# Fitting a nanobody to a DUF2147 protein

An arginine on a short helix marked one side of our site on the target, a DUF2147 domain-containing protein. Beside it ran strands bearing valines, alanines and a phenylalanine.

Here is the target: MRTRVLALIAGLLAAMTPPAAKARGLEGFWRMDDPLEGMQAVLEVYTCRGESTLCGKIAAVVGPNIDRRDYLNNELLRGLKAQRDGTYKGKLKMPVGRLPALNAVVEKRGQNSIHFQACFFGQCRSGTMSRLQ

And here is the starting nanobody: QVQLVESGGGLVQAGGSLRLSCAASGYLSDDRIVGWFRQAPGKEREGVAAMLLKGGITLYADSVKGRFTISRDKGKNTVYLQMDSLKPEDTATYYCAAGRNNFSESSIDQWGQGTQVTVSS

Predicted structure:
């Protein structure tokens, strides 16, 4: 019984690393599912300049309370690197410049949805996004 | 350089509809964001609806979501704002606007002259 369990675990590990799985699943346009203060935002995910990791910026926003300085040239996500377990890890940079960049984890939930989380000293932001392109 | 010309404004009773048009005089590349701002007397100009032309991605202010629809006729190089279920608080001058990376007032590089929409009760 124990020997069969060990063999199954080894087989599952080998089967969970197929070469066809690509990190390109995050590139494109994503909409935040839970808008903040009436703001709707589109995140664009792309390959960082000069790197093999992924970056993300606010590509479009509309809302009555938009602080335009907070959204201009705001590359929120940097250095997203695909992990063997299918998550992406990188940095989330808050638009208010006092805090350091947070460690972010991004997880695909199917082809058209992602979940993200970033924490700093017990304060976490998390949410989902839906693929637009 | 692209020029934007609005049309379709006017006077309408509450609950009515109008369709605004924004004709562009030059090519609008896919990296452009085109949409609409409005300004009521005594208020700041606010974003209403926008389209990122790549992928046809649309965004709306909460105050108009479900009532207004932005659309594009690529062949006519024209962006439309269909305004349904109009309320007196929608009364404003409506401006077509185009930006490149973000659709915020400071990122807009081309403005139309504006068209008046007046919604009477």
């Amino acid at each position: 019984m124990r020997t069969r369990v060990l063999a199954l675990i080894a087989g599952l590990l080998a089967a969970m690393t197929p070469p066809a799985a690509k990190a390109r699943g995050l590139e494109g346009f994503w909409r935040m599912d839970d808008p903040l203060e009436g703001m709707q935002a589109v995140l664009e995910v792309y390959t960082c300049r000069g790197e093999s990791t992924l970056c993300g910026k606010i590509a479009a926003v509309v809302g009555p309370n938009i602080d335009r300085r907070d959204y201009l040239n705001n590359e929120l996500l940097r250095g997203l690197k695909a992990q063997r377990d299918g998550t992406y890890k990188g940095k989330l940079k808050m638009p208010v410049g006092r805090l350091p960049a947070l460690n972010a984890v991004v997880e695909k939930r199917g082809q058209n949805s992602i979940h993200f989380q970033a924490c700093f000293f017990g304060q976490c932001r998390s949410g989902t996004m839906s693929r637009l392109q | 350089q692209v020029q934007l010309v609005e049309s379709g404004g006017g006077l309408v009773q509450a609950g009515g509809s109008l369709r605004l048009s924004c004709a562009a005089s030059g090519y609008l590349s896919d990296d452009r964001i085109v949409g609409w701002f409005r300004q009521a007397p005594g208020k700041e100009r606010e974003g209403v609806a926008a389209m990122l032309l790549k992928g046809g991605i649309t965004l709306y202010a909460d105050s108009v979501k479900g009532r207004f629809t932005i659309s594009r006729d690529k062949g006519k190089n024209t962006v439309y704002l269909q305004m349904d279920s109009l309320k007196p608080e929608d009364t404003a001058t409506y401006y077509c606007a185009a930006g490149r990376n973000n659709f915020s007032e400071s990122s807009i590089d081309q403005w139309g002259q504006g068209t008046q929409v007046t919604v009477s009760s």

Every structure and outcome here was computed, and none was confirmed by experiment. Numbering is sequential along each chain, not by an antibody scheme.

At the start, the binder's CDR2 lay across the strands, with L52 and K54 on target F29, I57 on V42 and L132, and L59 on Q40, V42, A60 and V62. From CDR1, I33 touched target A60, while CDR3 reached target Y71 and that arginine, R68.

## CDR3 and the helix

Trial 1 made the substitution S107→N in CDR3, and predicted binding was essentially unchanged. The serine had no lasting target contact, and the variant could not be placed reliably. The starting design remained the current lead.

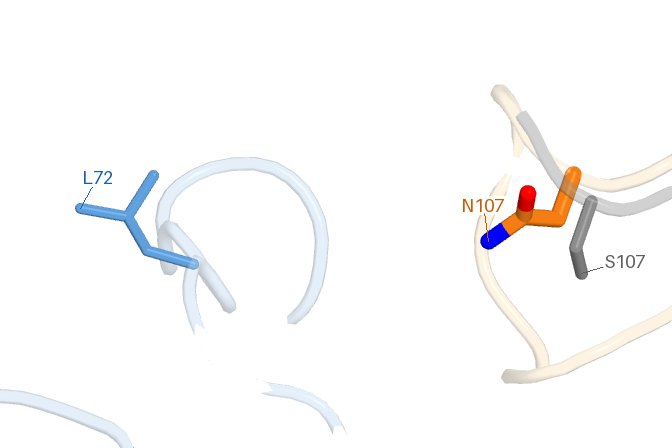
S107→N near target L72, with the old side chain gray, the new one orange and the target's residues blue. Only one of the repeated predictions is pictured each time, with dashes for its possible hydrogen bonds; some don't hold up in repeat predictions, and the text doesn't count them.

Trial 2 combined I57→V, F103→W, S104→I and S106→T, and predicted binding was reduced. I57 had rested on target V42 and L132, and S106 on R68, while the other two only grazed the surface. With no dependable pose, we cannot single out a cause.

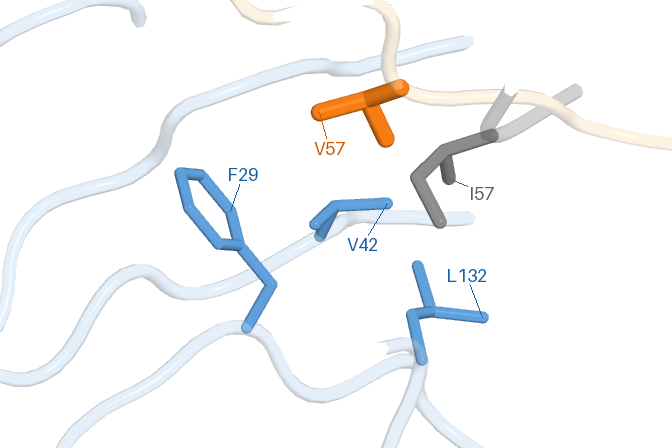
I57→V with target F29, V42 and L132.

In trial 3, E105→W reduced predicted binding. The glutamate had no regular partner on the target and the variant's placement was uncertain, so the contacts do not explain the loss.

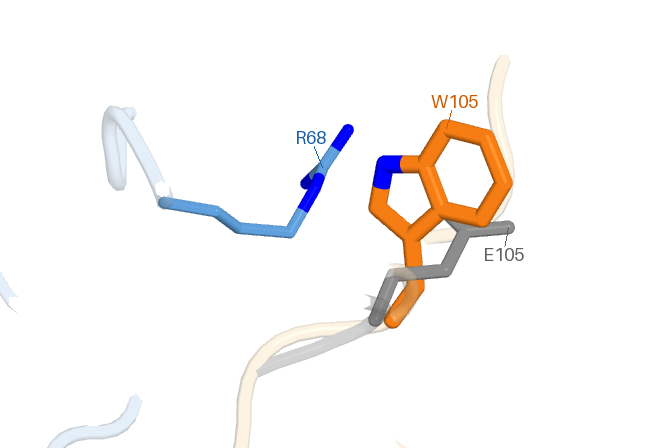
E105→W beside target R68, laid onto the earlier pose.

Trial 4 brought N102→Y, and predicted binding improved. The asparagine had made a hydrogen bond to the backbone of target Y71. The tyrosine nestled among target I58, V61, R68, Y71 and N74 and hydrogen-bonded to N74, although binder I57 left V42. An aromatic ring probably filled this partly nonpolar patch better than a small amide. This became the current lead.

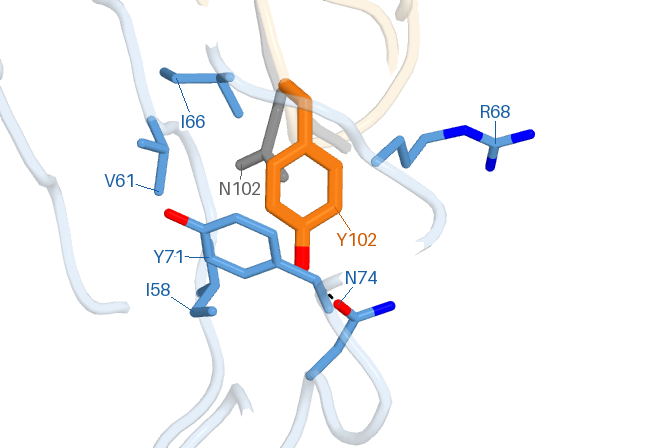
N102→Y among target I58, V61, I66, R68, Y71 and N74, with the old binder laid onto the new pose.

## CDR2 and the strands

Trial 5 joined I33→V, I57→T, L59→F and F103→Y, and predicted binding was sharply reduced. In the current lead, I33 touched target A60, I57 lay on F29, L132 and Q133, and L59 covered Q40, V42 and V62. Binder F103 leaned on V62 and paired its backbone with V61. No reliable pose emerged, and any of these contacts might have suffered.

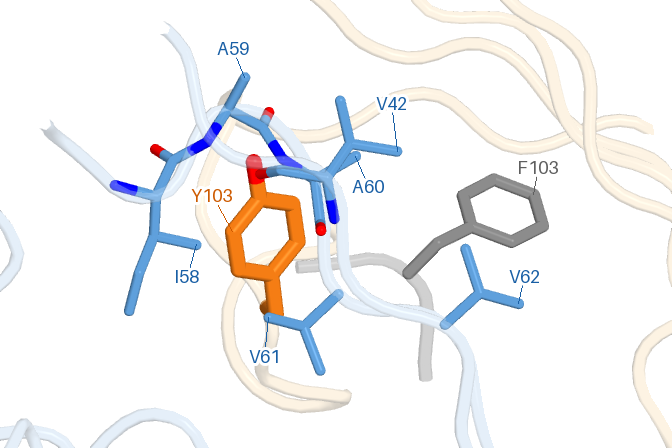
F103→Y with target V42 and I58 through V62, laid onto the earlier pose.

Trial 6 tested I57→W alone, which greatly reduced predicted binding. Isoleucine had fitted against target F29, L132 and Q133. Tryptophan is also hydrophobic, but its broad ring may have been too large there, though no trustworthy pose showed this.

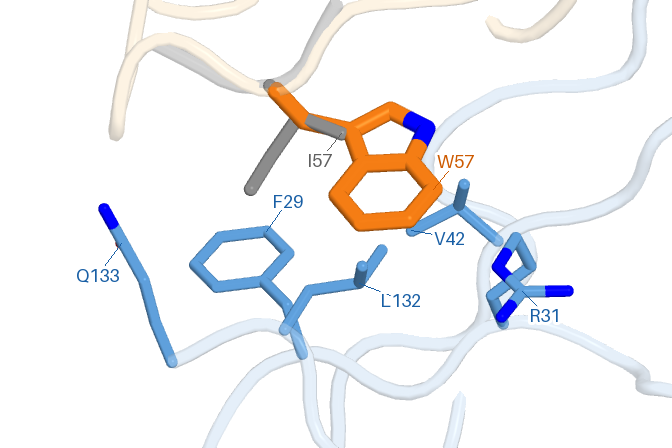
I57→W with target F29, R31, V42, L132 and Q133, laid onto the earlier pose.

With L59→A in trial 7, predicted binding was much reduced. The variant had no clear placement, but a methyl group probably could not span target Q40, V42 and V62 as leucine had.

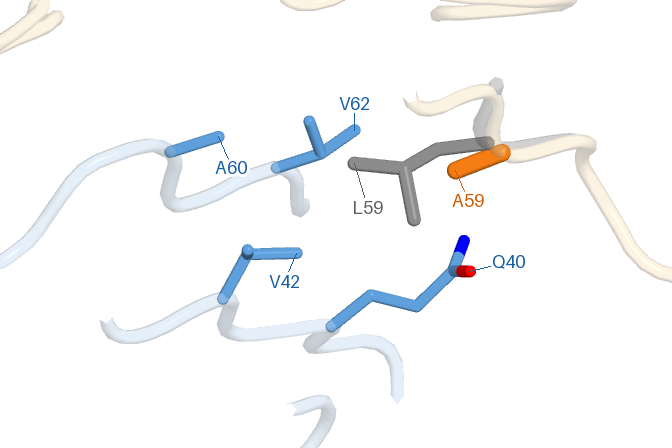
L59→A with target Q40, V42, A60 and V62, laid onto the earlier pose.

Trial 8 made K54→Y, and predicted binding was strongly reduced. Lysine had done two jobs, lying against target F29 and forming a salt bridge with target E44. The new pose was uncertain, but tyrosine lacks the positive charge, which may explain the loss.

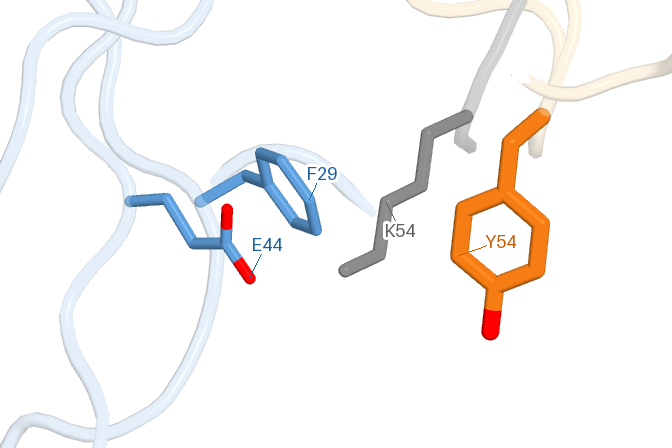
K54→Y beside target F29 and E44.

Trial 9 grouped I33→R, L52→A, L59→K and Y102→F, which together greatly reduced predicted binding. I33 and L59 had covered target A60, V42 and V62, L52 had touched F29 and A59, and Y102 had bonded to N74. Putting charges on nonpolar strands is a plausible problem, but with four substitutions and no reliable pose, that remains a guess.

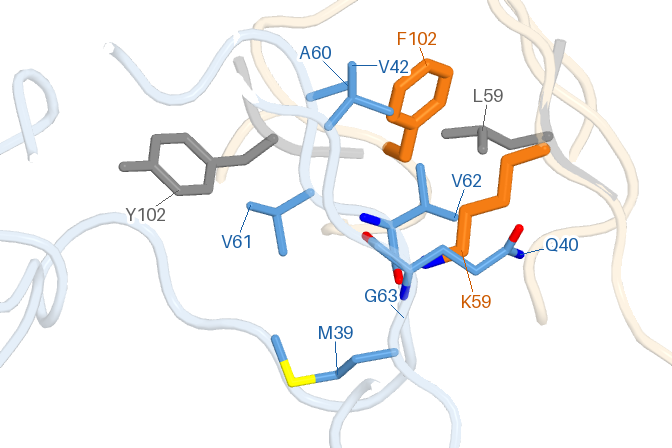
Y102→F and L59→K with target M39, Q40, V42 and A60 through G63, laid onto the earlier pose.

In trial 10, A50→M, L59→A, S104→Y and S106→R left predicted binding far reduced. A50 had only brushed target V62, while both serines had hydrogen-bonded to the backbone of target I66. The new contacts were unresolved. Since L59→A had been costly alone, we learn little about its companions.

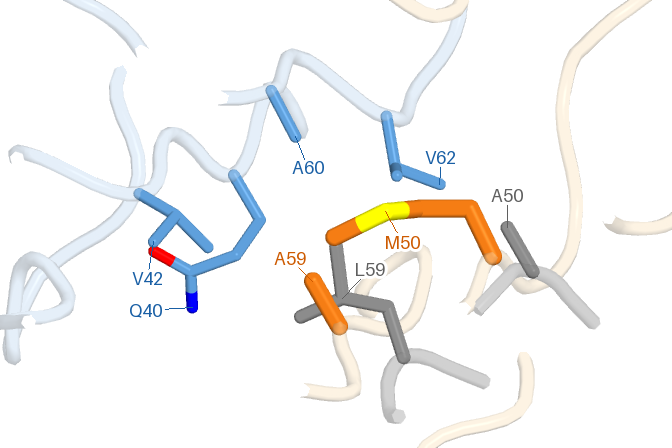
L59→A and A50→M with target Q40, V42, A60 and V62.

Trial 11 tried L59→N, and predicted binding was heavily reduced. Asparagine is near leucine in size, but polar. Although this variant could not be placed either, it and the alanine together suggest that target V42 and V62 called for both reach and nonpolar character.

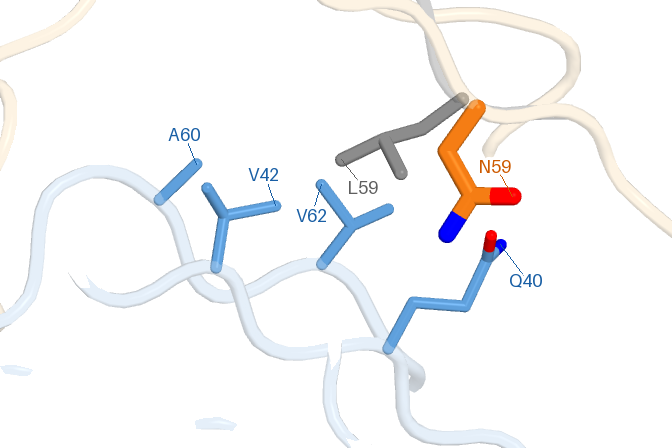
L59→N with target Q40, V42, A60 and V62, laid onto the earlier pose.

K54→W, in trial 12, sharply reduced predicted binding and gave no dependable pose. Both aromatic replacements had now fared badly beside target F29, probably because neither could keep the salt bridge to target E44.

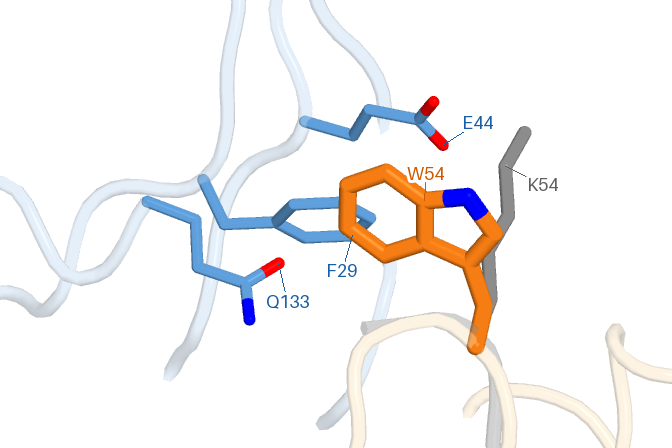
K54→W with target F29, E44 and Q133, laid onto the earlier pose.

## CDR3 and its neighbouring loops

Trial 13 introduced E105→R, which improved predicted binding. Neither side chain held a steady target contact. Nearby, however, target R68 gained a hydrogen bond from the backbone of binder S107 and a salt bridge with binder D109. The effect was presumably indirect, and removing the acid seems insufficient, since tryptophan had done that too. The current lead now carried Y102 and R105.

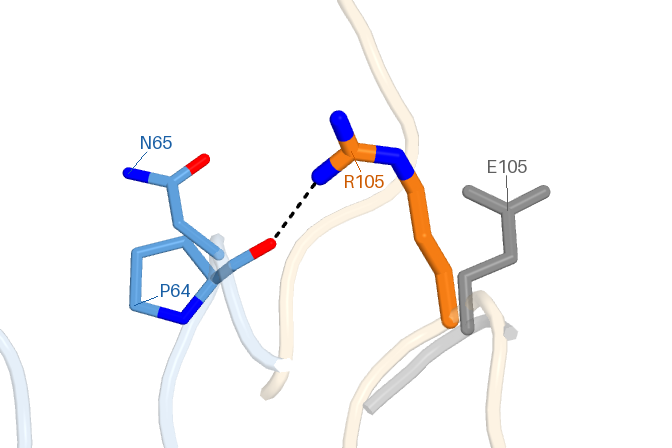
E105→R near target P64 and N65.

After Y102→F in trial 14, predicted binding was about the same. Phenylalanine kept the contacts with target V61, I66, R68 and Y71, losing only I58. The tyrosine's bond to N74 was already absent in the current lead, so the ring seemed to matter more than its hydroxyl. The current lead kept its tyrosine.

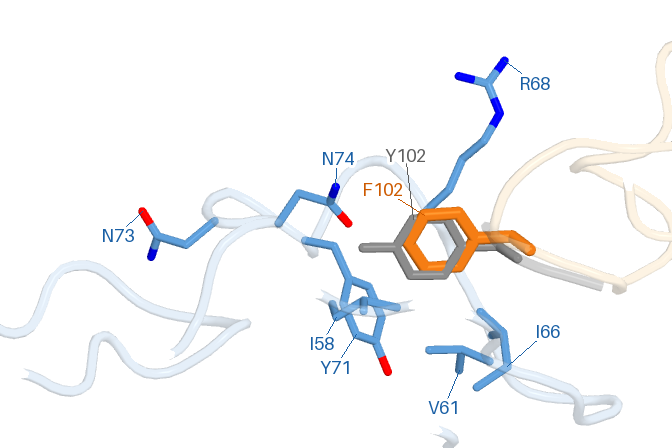
Y102→F among target I58, V61, I66, R68, Y71, N73 and N74.

Trial 15 combined I33→V, K54→R, G56→D and Y102→F, and predicted binding improved. V33 still touched target A60, R54 kept the salt bridge to target E44 but left F29, and position 56 remained without a steady partner. F102 rested on target V61 and bonded through its backbone to R69.

The pose also shifted, bringing in more of the framework. Binder F37 met target I66, the binder's own E44 formed a salt bridge with target R68, and binder G47 paired backbones with target G63. In exchange, binder L52 left A59, I57 left L132, and Y60 lost its bond to Q40. No single substitution can take the credit, and all four passed into the current lead.

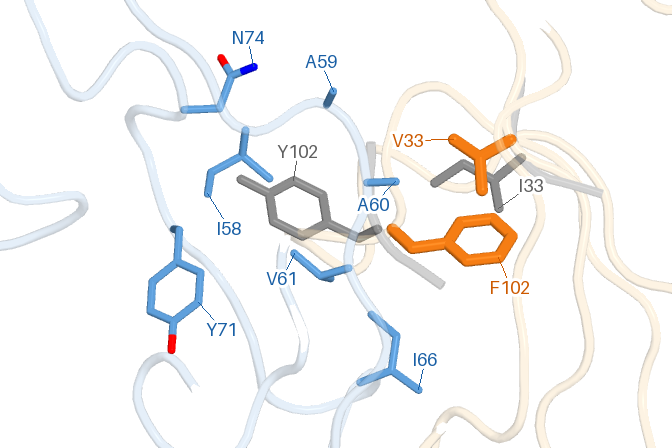
Y102→F and I33→V with target I58 through V61, I66, Y71 and N74.

Trial 16 made N101→G, and predicted binding was greatly reduced. Glycine kept the backbone hydrogen bond with target V61 but lost asparagine's contact with A59. As the pose moved, binder R54, I57 and F102 picked up target F29, L132 and Y71, respectively, while binder V33, F37 and E44 lost their holds on A60, I66 and R68. Glycine's flexibility may have loosened a loop that positioned the rest, and the substitution was not kept.

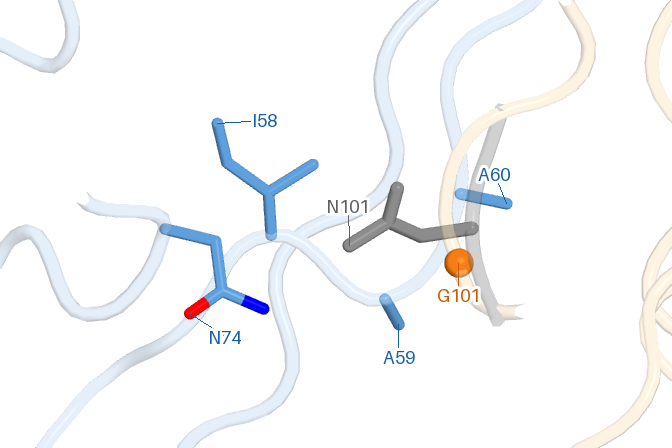
N101→G with target I58, A59, A60 and N74.

## The whole interface

The best design came from trial 15, with predicted binding much improved over the start. It carried I33→V, K54→R, G56→D, N102→F and E105→R.

Here is its sequence: QVQLVESGGGLVQAGGSLRLSCAASGYLSDDRVVGWFRQAPGKEREGVAAMLLRGDITLYADSVKGRFTISRDKGKNTVYLQMDSLKPEDTATYYCAAGRNFFSRSSIDQWGQGTQVTVSS

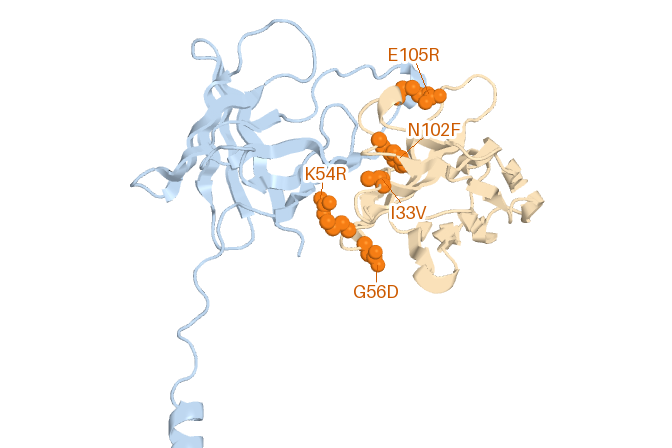
The final complex, with the target pale blue, the binder pale orange and side chains that differ from the start as orange spheres.

So what did this target want? On the strands, the predictions favored aliphatic side chains of the right size: leucine at binder position 59 over target V42 and V62, and isoleucine at 57 beside F29. Valine or isoleucine served at 33, and position 54 did best with a positive charge facing target E44.

In CDR3, they favored asparagine at 101 against target A59, an aromatic ring at 102 against V61, and arginine at 105, which in the final model formed a salt bridge with target D67. That model also set binder F103 among target M39, I58, V61, Y71, N74 and P95, and framework F37, E44 and R45 against the helix, though no trial isolated these.

The substitutions to avoid, by these predictions, were small or polar residues at 59, aromatics at 54, tryptophan at 57 or 105, and glycine at 101.